The target was the phage gp6-like head-tail connector protein.

Target sequence: MDEHKLLKPFKERMRVFHDLDDDNLSLILKSSESALKGLLGFDLMDYESGKELIMERSRYVFNDCLELFYDSFKNEIARLAIEEMEREYESKNDSTI

Starting minibinder sequence: MLTPEEEREIEEASKKAHGKPAKVLLRRLRKLTGKATEEGKKMVLEEVIEMLKNDPEYFESLQ

Every structure and every effect on binding described here was predicted by a model, not measured.

The first design made the change G40L in the binder's third helix, and predicted affinity fell sharply. G40 had only grazed the target's L39, and with leucine there the binder could not be placed reliably. Glycine has no side chain, so this spot probably lacked room for a large one. The starting sequence remained the template, the best design so far, on which changes were made and against which they were judged.

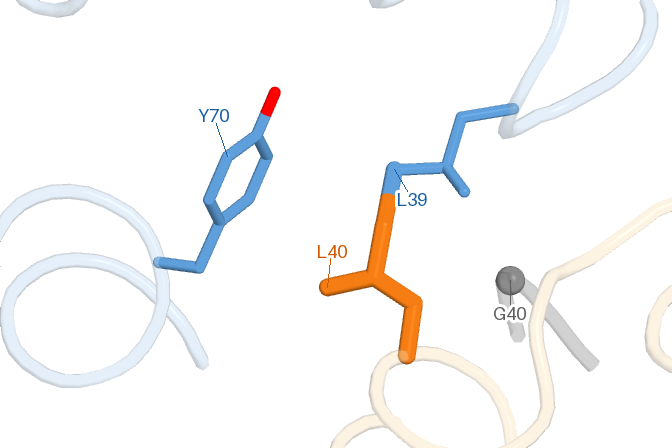
G40L beside target residues L39 and Y70, with the old side chain in gray, the new one in orange and the target's residues in blue. In every panel, a dashed line is a polar contact in that particular model; a bond that most other predictions lack is treated as absent in the text.

K31D, in the second helix, left the ranking about where it was. The lysine had sat near the target's K92, one positive charge beside another, whereas the aspartate formed a hydrogen bond with the target's Y89. That exchange looked favorable on paper, but it brought no clear benefit and was not kept.

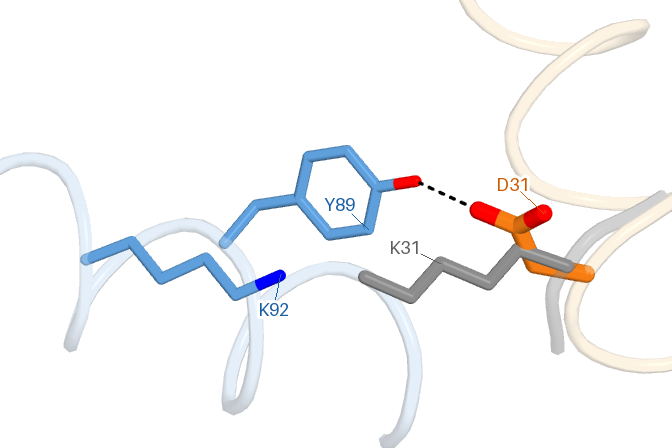
K31D with the target's Y89 and K92.

With V48M, in the third helix, predicted affinity held steady. Valine had rested against the target's I82, and the longer methionine reached both I82 and M85. The site seemed to accept a flexible hydrophobic side chain without rewarding its extra reach, so valine stayed.

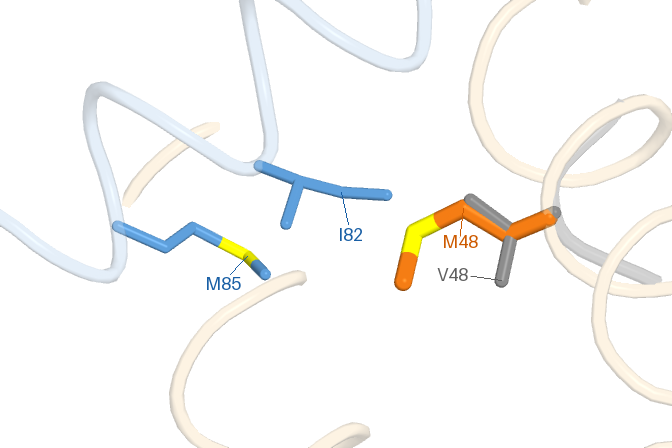
V48M next to I82 and M85 of the target.

A design combining R28A and G40W ranked far worse and had no dependable binding pose. In the template, R28 on the second helix lay against the target's M85 and Y89 and formed a salt bridge with its E86, contacts that alanine could hardly reproduce. The effects could not be separated, though the earlier leucine suggested that bulk at position 40 might have been enough to do the damage.

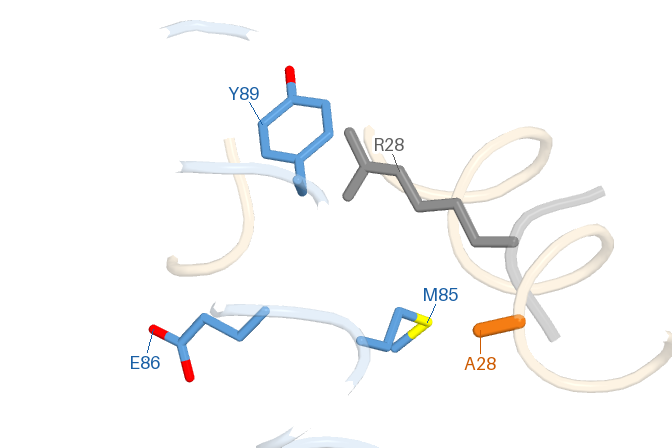
R28A with target residues M85, E86 and Y89.

L32I and V44D came together, and the modelled interface deteriorated badly. The binder's L32 had touched the target's A81, E84 and M85, while V44 met A81 from the third helix. The new design had no trustworthy placement. Burying a charged aspartate against a nonpolar surface is costly, which made V44D the likelier culprit, although neither change was tested alone.

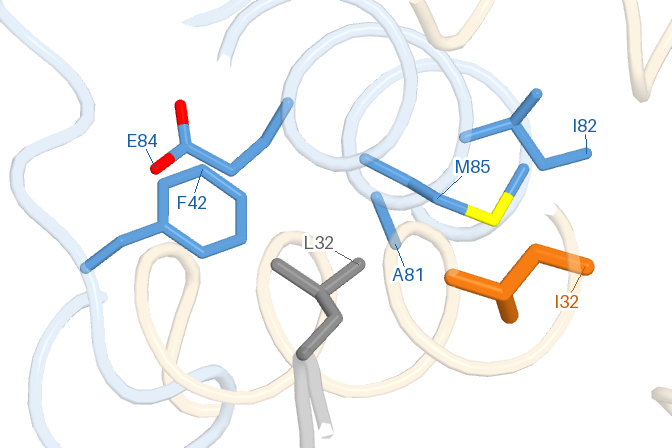
L32I, laid onto the earlier design's pose, among the target's F42, A81, I82, E84 and M85.

The V48Y design was predicted to bind more weakly. Where valine had fitted against the target's I82, tyrosine left the binder's position uncertain. Since methionine had been tolerated here, the trouble was probably the broad, rigid ring or its polar hydroxyl, more than added length.

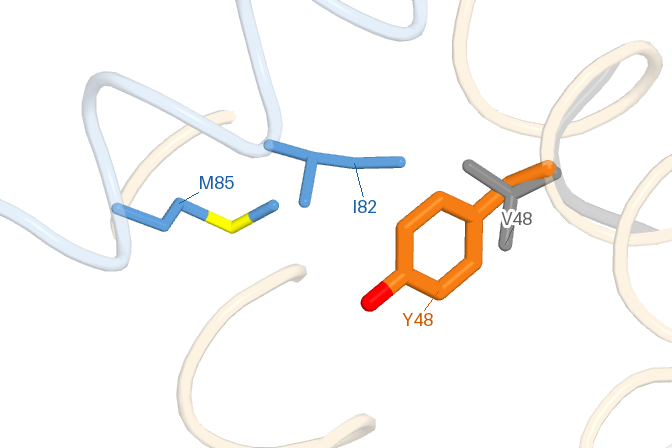
V48Y near the target's I82 and M85.

Pairing K31E with L32Y had essentially no predicted effect. E31 turned the like-charge encounter with the target's K92 into a salt bridge. Y32 lay against the target's L40, F42, A81 and M85 and formed a hydrogen bond to the L40 backbone. Nearby, the binder's K35 gained a salt bridge to the target's E88, and the hydrogen bonds of binder T37 rearranged. These attractive contacts did not add up to a better rank, and the template was unchanged.

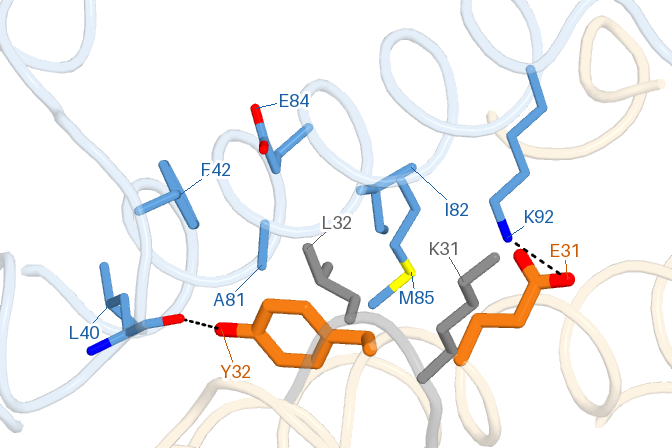
L32Y and K31E with target residues including L40, F42, A81, M85 and K92.

T37V, in the loop between the second and third helices, had a strongly negative predicted effect. The backbone of T37 had been hydrogen bonded to that of the target's G38 and L39, and the variant could not be docked with confidence. Valine is nearly the same shape as threonine and has the same backbone groups, so the missing hydroxyl may have been needed to hold this loop in position.

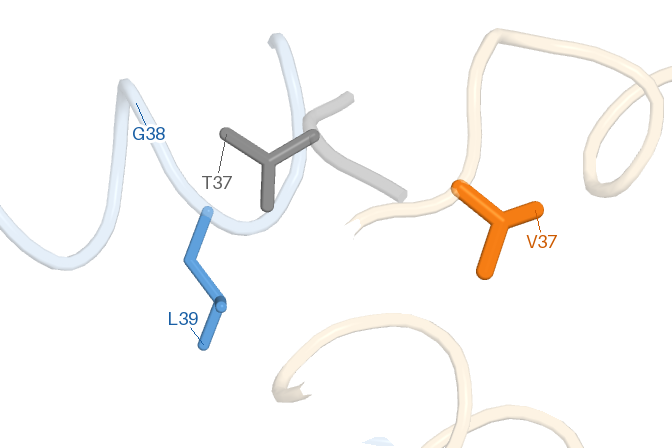
T37V, laid onto the earlier design's pose, beside the target's G38 and L39.

Predicted affinity fell when A36W and M43Y were introduced together. A36, in the same loop, had touched the target's L40, and M43 in the third helix had nestled among the target's L39, Y70 and I77. No convincing pose emerged with the two aromatic rings. Either might have crowded this region, and both were dropped.

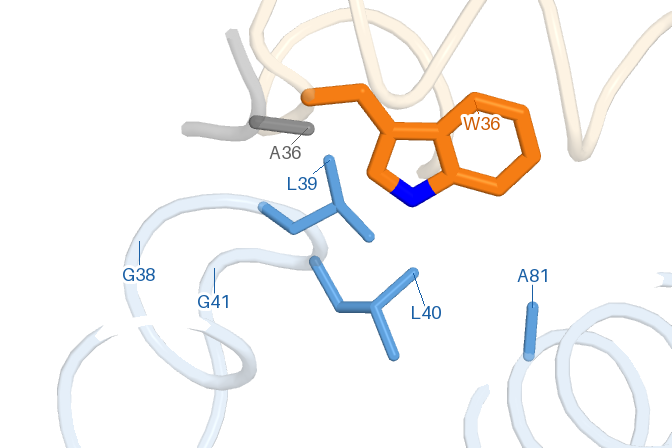
A36W with target residues G38, L39, L40, G41 and A81.

R28I ranked about level with the template. Isoleucine gave up arginine's salt bridge to the target's E86 and its contact with Y89, but kept M85 and reached I82. The salt bridge thus appeared dispensable, at least when hydrophobic contact took its place. Arginine was retained.

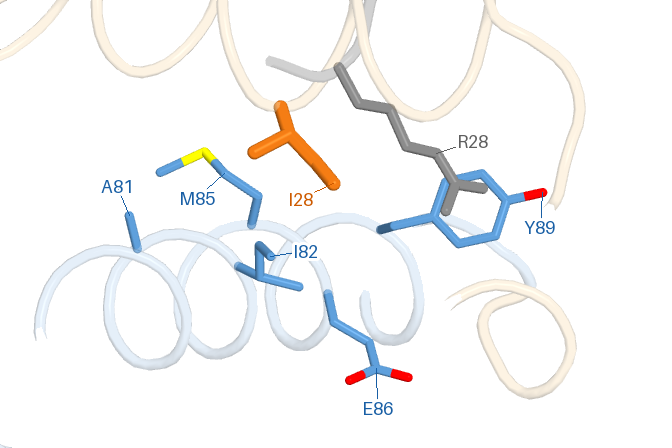
R28I among the target's A81, I82, M85, E86 and Y89.

The next design carried L25H, M51R and Y58P, and it was predicted to bind much more weakly. Originally, binder L25 had touched the target's M85, M51 its R79, and Y58 both R79 and I82. The variant's pose was unreliable, and each change offered a possible reason: histidine made a hydrophobic contact more polar, arginine brought a positive charge toward R79, and proline removed an aromatic ring while constraining the backbone.

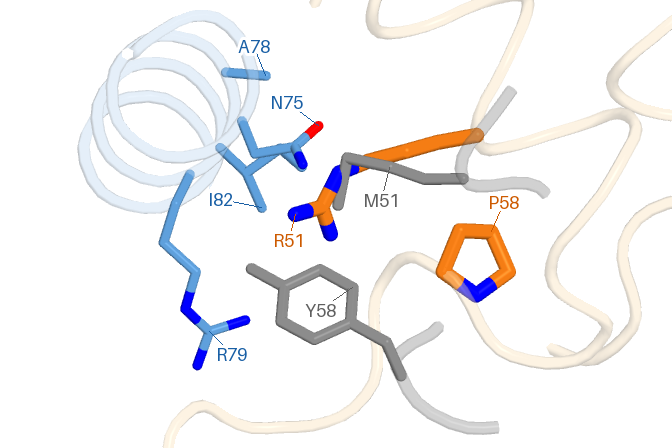
M51R and Y58P with N75, A78, R79 and I82 of the target.

With V44I alone, predicted affinity rose. Isoleucine met the target's A81 just as valine had, and its extra carbon may have filled the space over that small residue more snugly. Elsewhere, binder K31 gained a salt bridge to the target's E88, while binder M51 and L62 reached the target's I82 and Y89, respectively. The gain came despite the loss of salt bridges from R28 to the target's E86 and from D55 to its R79, along with a hydrogen bond from E47 to its N75. This design became the template.

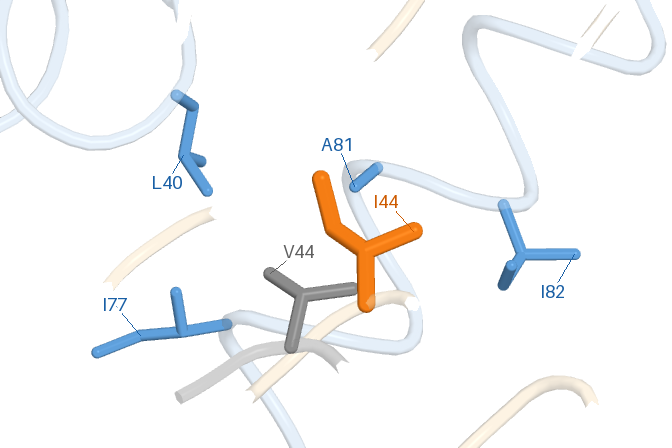
V44I surrounded by target residues L40, I77, A81 and I82.

S61G, near the binder's C terminus, ranked better and was carried forward. Serine had only brushed the target's Y89, and glycine made no lasting contact. The binder's Q63 replaced L62 against Y89, and its L29 lost touch with the target's M85. A more flexible tail may have settled differently, but the contacts did not clearly explain the gain.

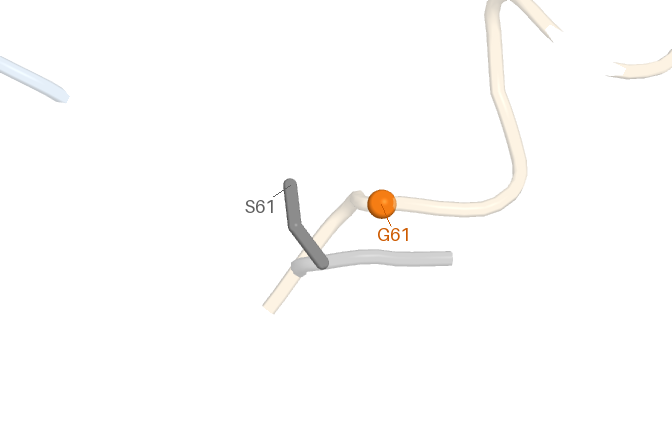
S61G, with no target residue close enough to be drawn.

The predicted effect of K16E, in the first helix, was negative. Neither lysine nor glutamate contacted the target steadily. At the interface, binder E47 traded contact with the target's R79 for a hydrogen bond to N75, and binder Q63 left the target's Y89. How the charge reversal would cause this was unclear, and the design was set aside.

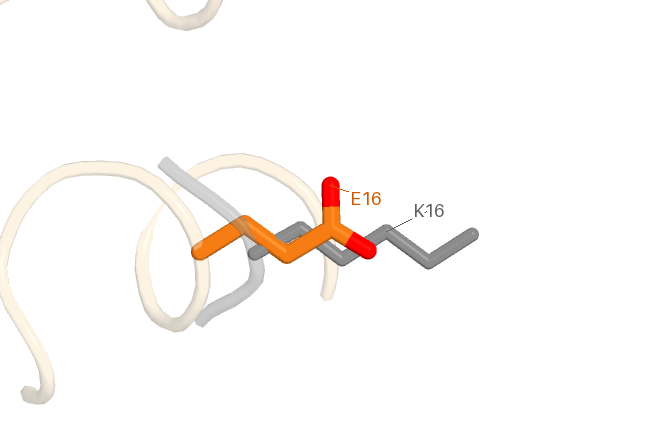
K16E, with no target residue near enough to show.

After the change R28F, the modelled interface deteriorated markedly. Arginine had lain along the target's M85 and Y89, but phenylalanine sat on A81 and M85, the very residues with which binder L32 now lost contact. The ring seemed to displace a useful neighbor, something the smaller isoleucine had apparently avoided in the starting design. New contacts from binder I44 and E47 did not compensate.

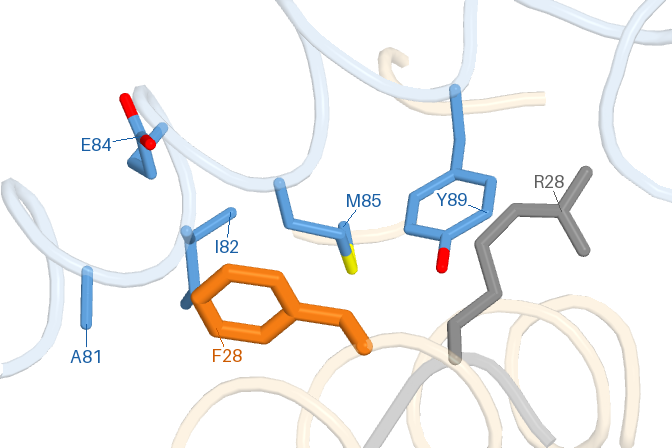
R28F with the target's A81, I82, E84, M85 and Y89.

S14Y, I49K and Y58K together gave a design predicted to bind more tightly. Positions 14 and 49 had no steady target contact before or after. At position 58, in the C-terminal loop, tyrosine's contact with the target's I82 gave way to a salt bridge between lysine and the target's E86. Binder F59 came back onto I82 and L29 onto M85, while Q63 left the target's Y89. Y58K offered the most direct explanation, but it was not isolated, and all three changes entered the template.

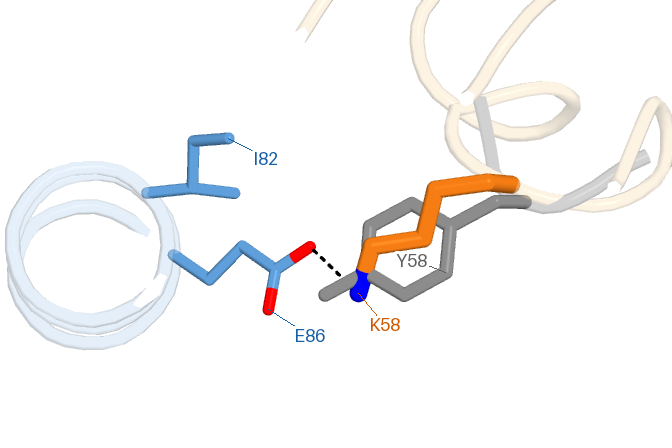
Y58K beside target residues I82 and E86.

Predicted affinity dropped steeply with A36M and K58F. Methionine touched the target's L40 as alanine had, while phenylalanine exchanged the E86 salt bridge for contact with the target's I82. Binder I44 gained neighbors, but T37 lost its hydrogen bond to the backbone of the target's L39, and E47 lost its salt bridge to the target's R79. A disturbed loop, lost charge pairs or both could have been responsible, and neither change was kept.

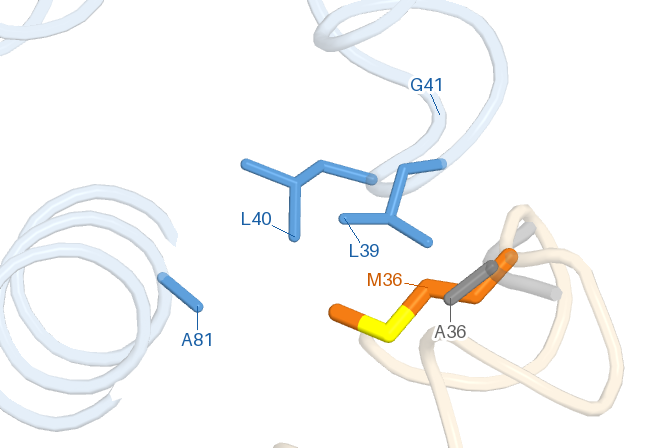
A36M with L39, L40, G41 and A81 of the target.

K16E returned alongside M43W, and the modelled interface improved. E16 still made no steady contact with the target. Tryptophan occupied the same site as methionine, among the target's L39, Y70, K74 and I77, and plausibly filled it more completely. Binder K35 lost a salt bridge to the target's E88, and E47 a contact with its N75. Because K16E alone had ranked worse, M43W was the likelier source of the gain, though that test had used an earlier template. Both changes were carried forward.

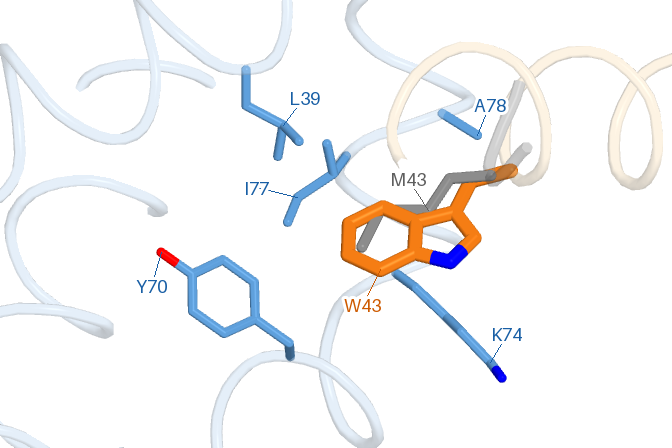
M43W among the target's L39, Y70, K74, I77 and A78.

E39S, early in the third helix, made no appreciable difference to the ranking. Both glutamate and serine only skimmed the target's L39. Binder T37 lost its hydrogen bond to the L39 backbone, suggesting that this bond alone was not decisive. The template kept its glutamate.

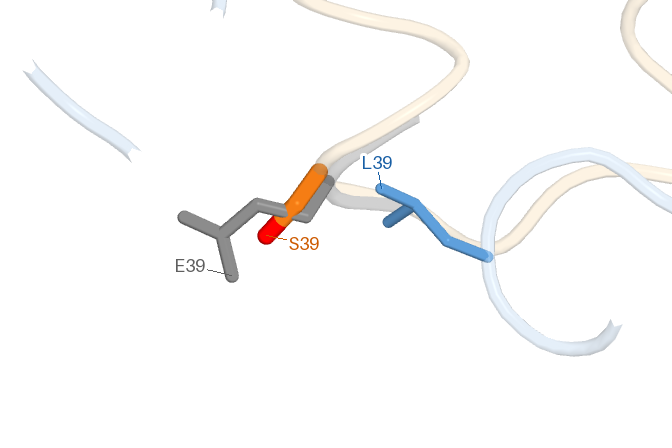
The binder's E39S beside the target's L39.

The best design overall was therefore the one that added K16E and M43W to the earlier V44I, S61G, S14Y, I49K and Y58K. It ranked far better than the starting minibinder, and its interface was predicted with confidence.

Final sequence: MLTPEEEREIEEAYKEAHGKPAKVLLRRLRKLTGKATEEGKKWILEEVKEMLKNDPEKFEGLQ

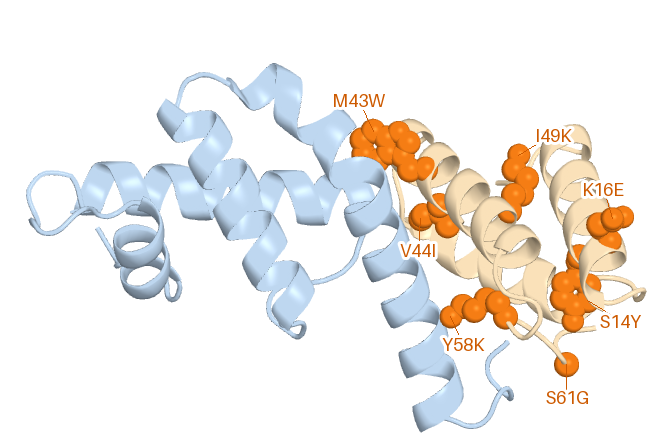
The whole final complex, with the target in pale blue, the binder in pale orange and the side chains that differ from the start as orange spheres.

Taken together, the predictions favored a binder that covered the target's hydrophobic helical face with closely fitting side chains. Binder I44 and L32 met the target's A81; V48, M51 and F59 met its I82; and R28, L29, L32 and F59 gathered around its M85. Isoleucine was preferred over valine at position 44, and the best design placed a large tryptophan at 43, against the target's L39, Y70, K74 and I77. Next to that site, the predictions favored keeping glycine at 40 and threonine at 37, whose loop was hydrogen bonded to the target's backbone. Alanine was the safest choice at 36, since both designs that enlarged it ranked worse, each with a second change.

Around this core, the best design paired opposite charges: binder K31, K35 and K58 with the target's E88, E84 and E86, and binder E47 with its R79. An added salt bridge did not guarantee higher predicted affinity, however. The predictions argued against bulk at position 40, valine at 37, aromatic rings at 28 or 48 and, less certainly, a buried charge at 44.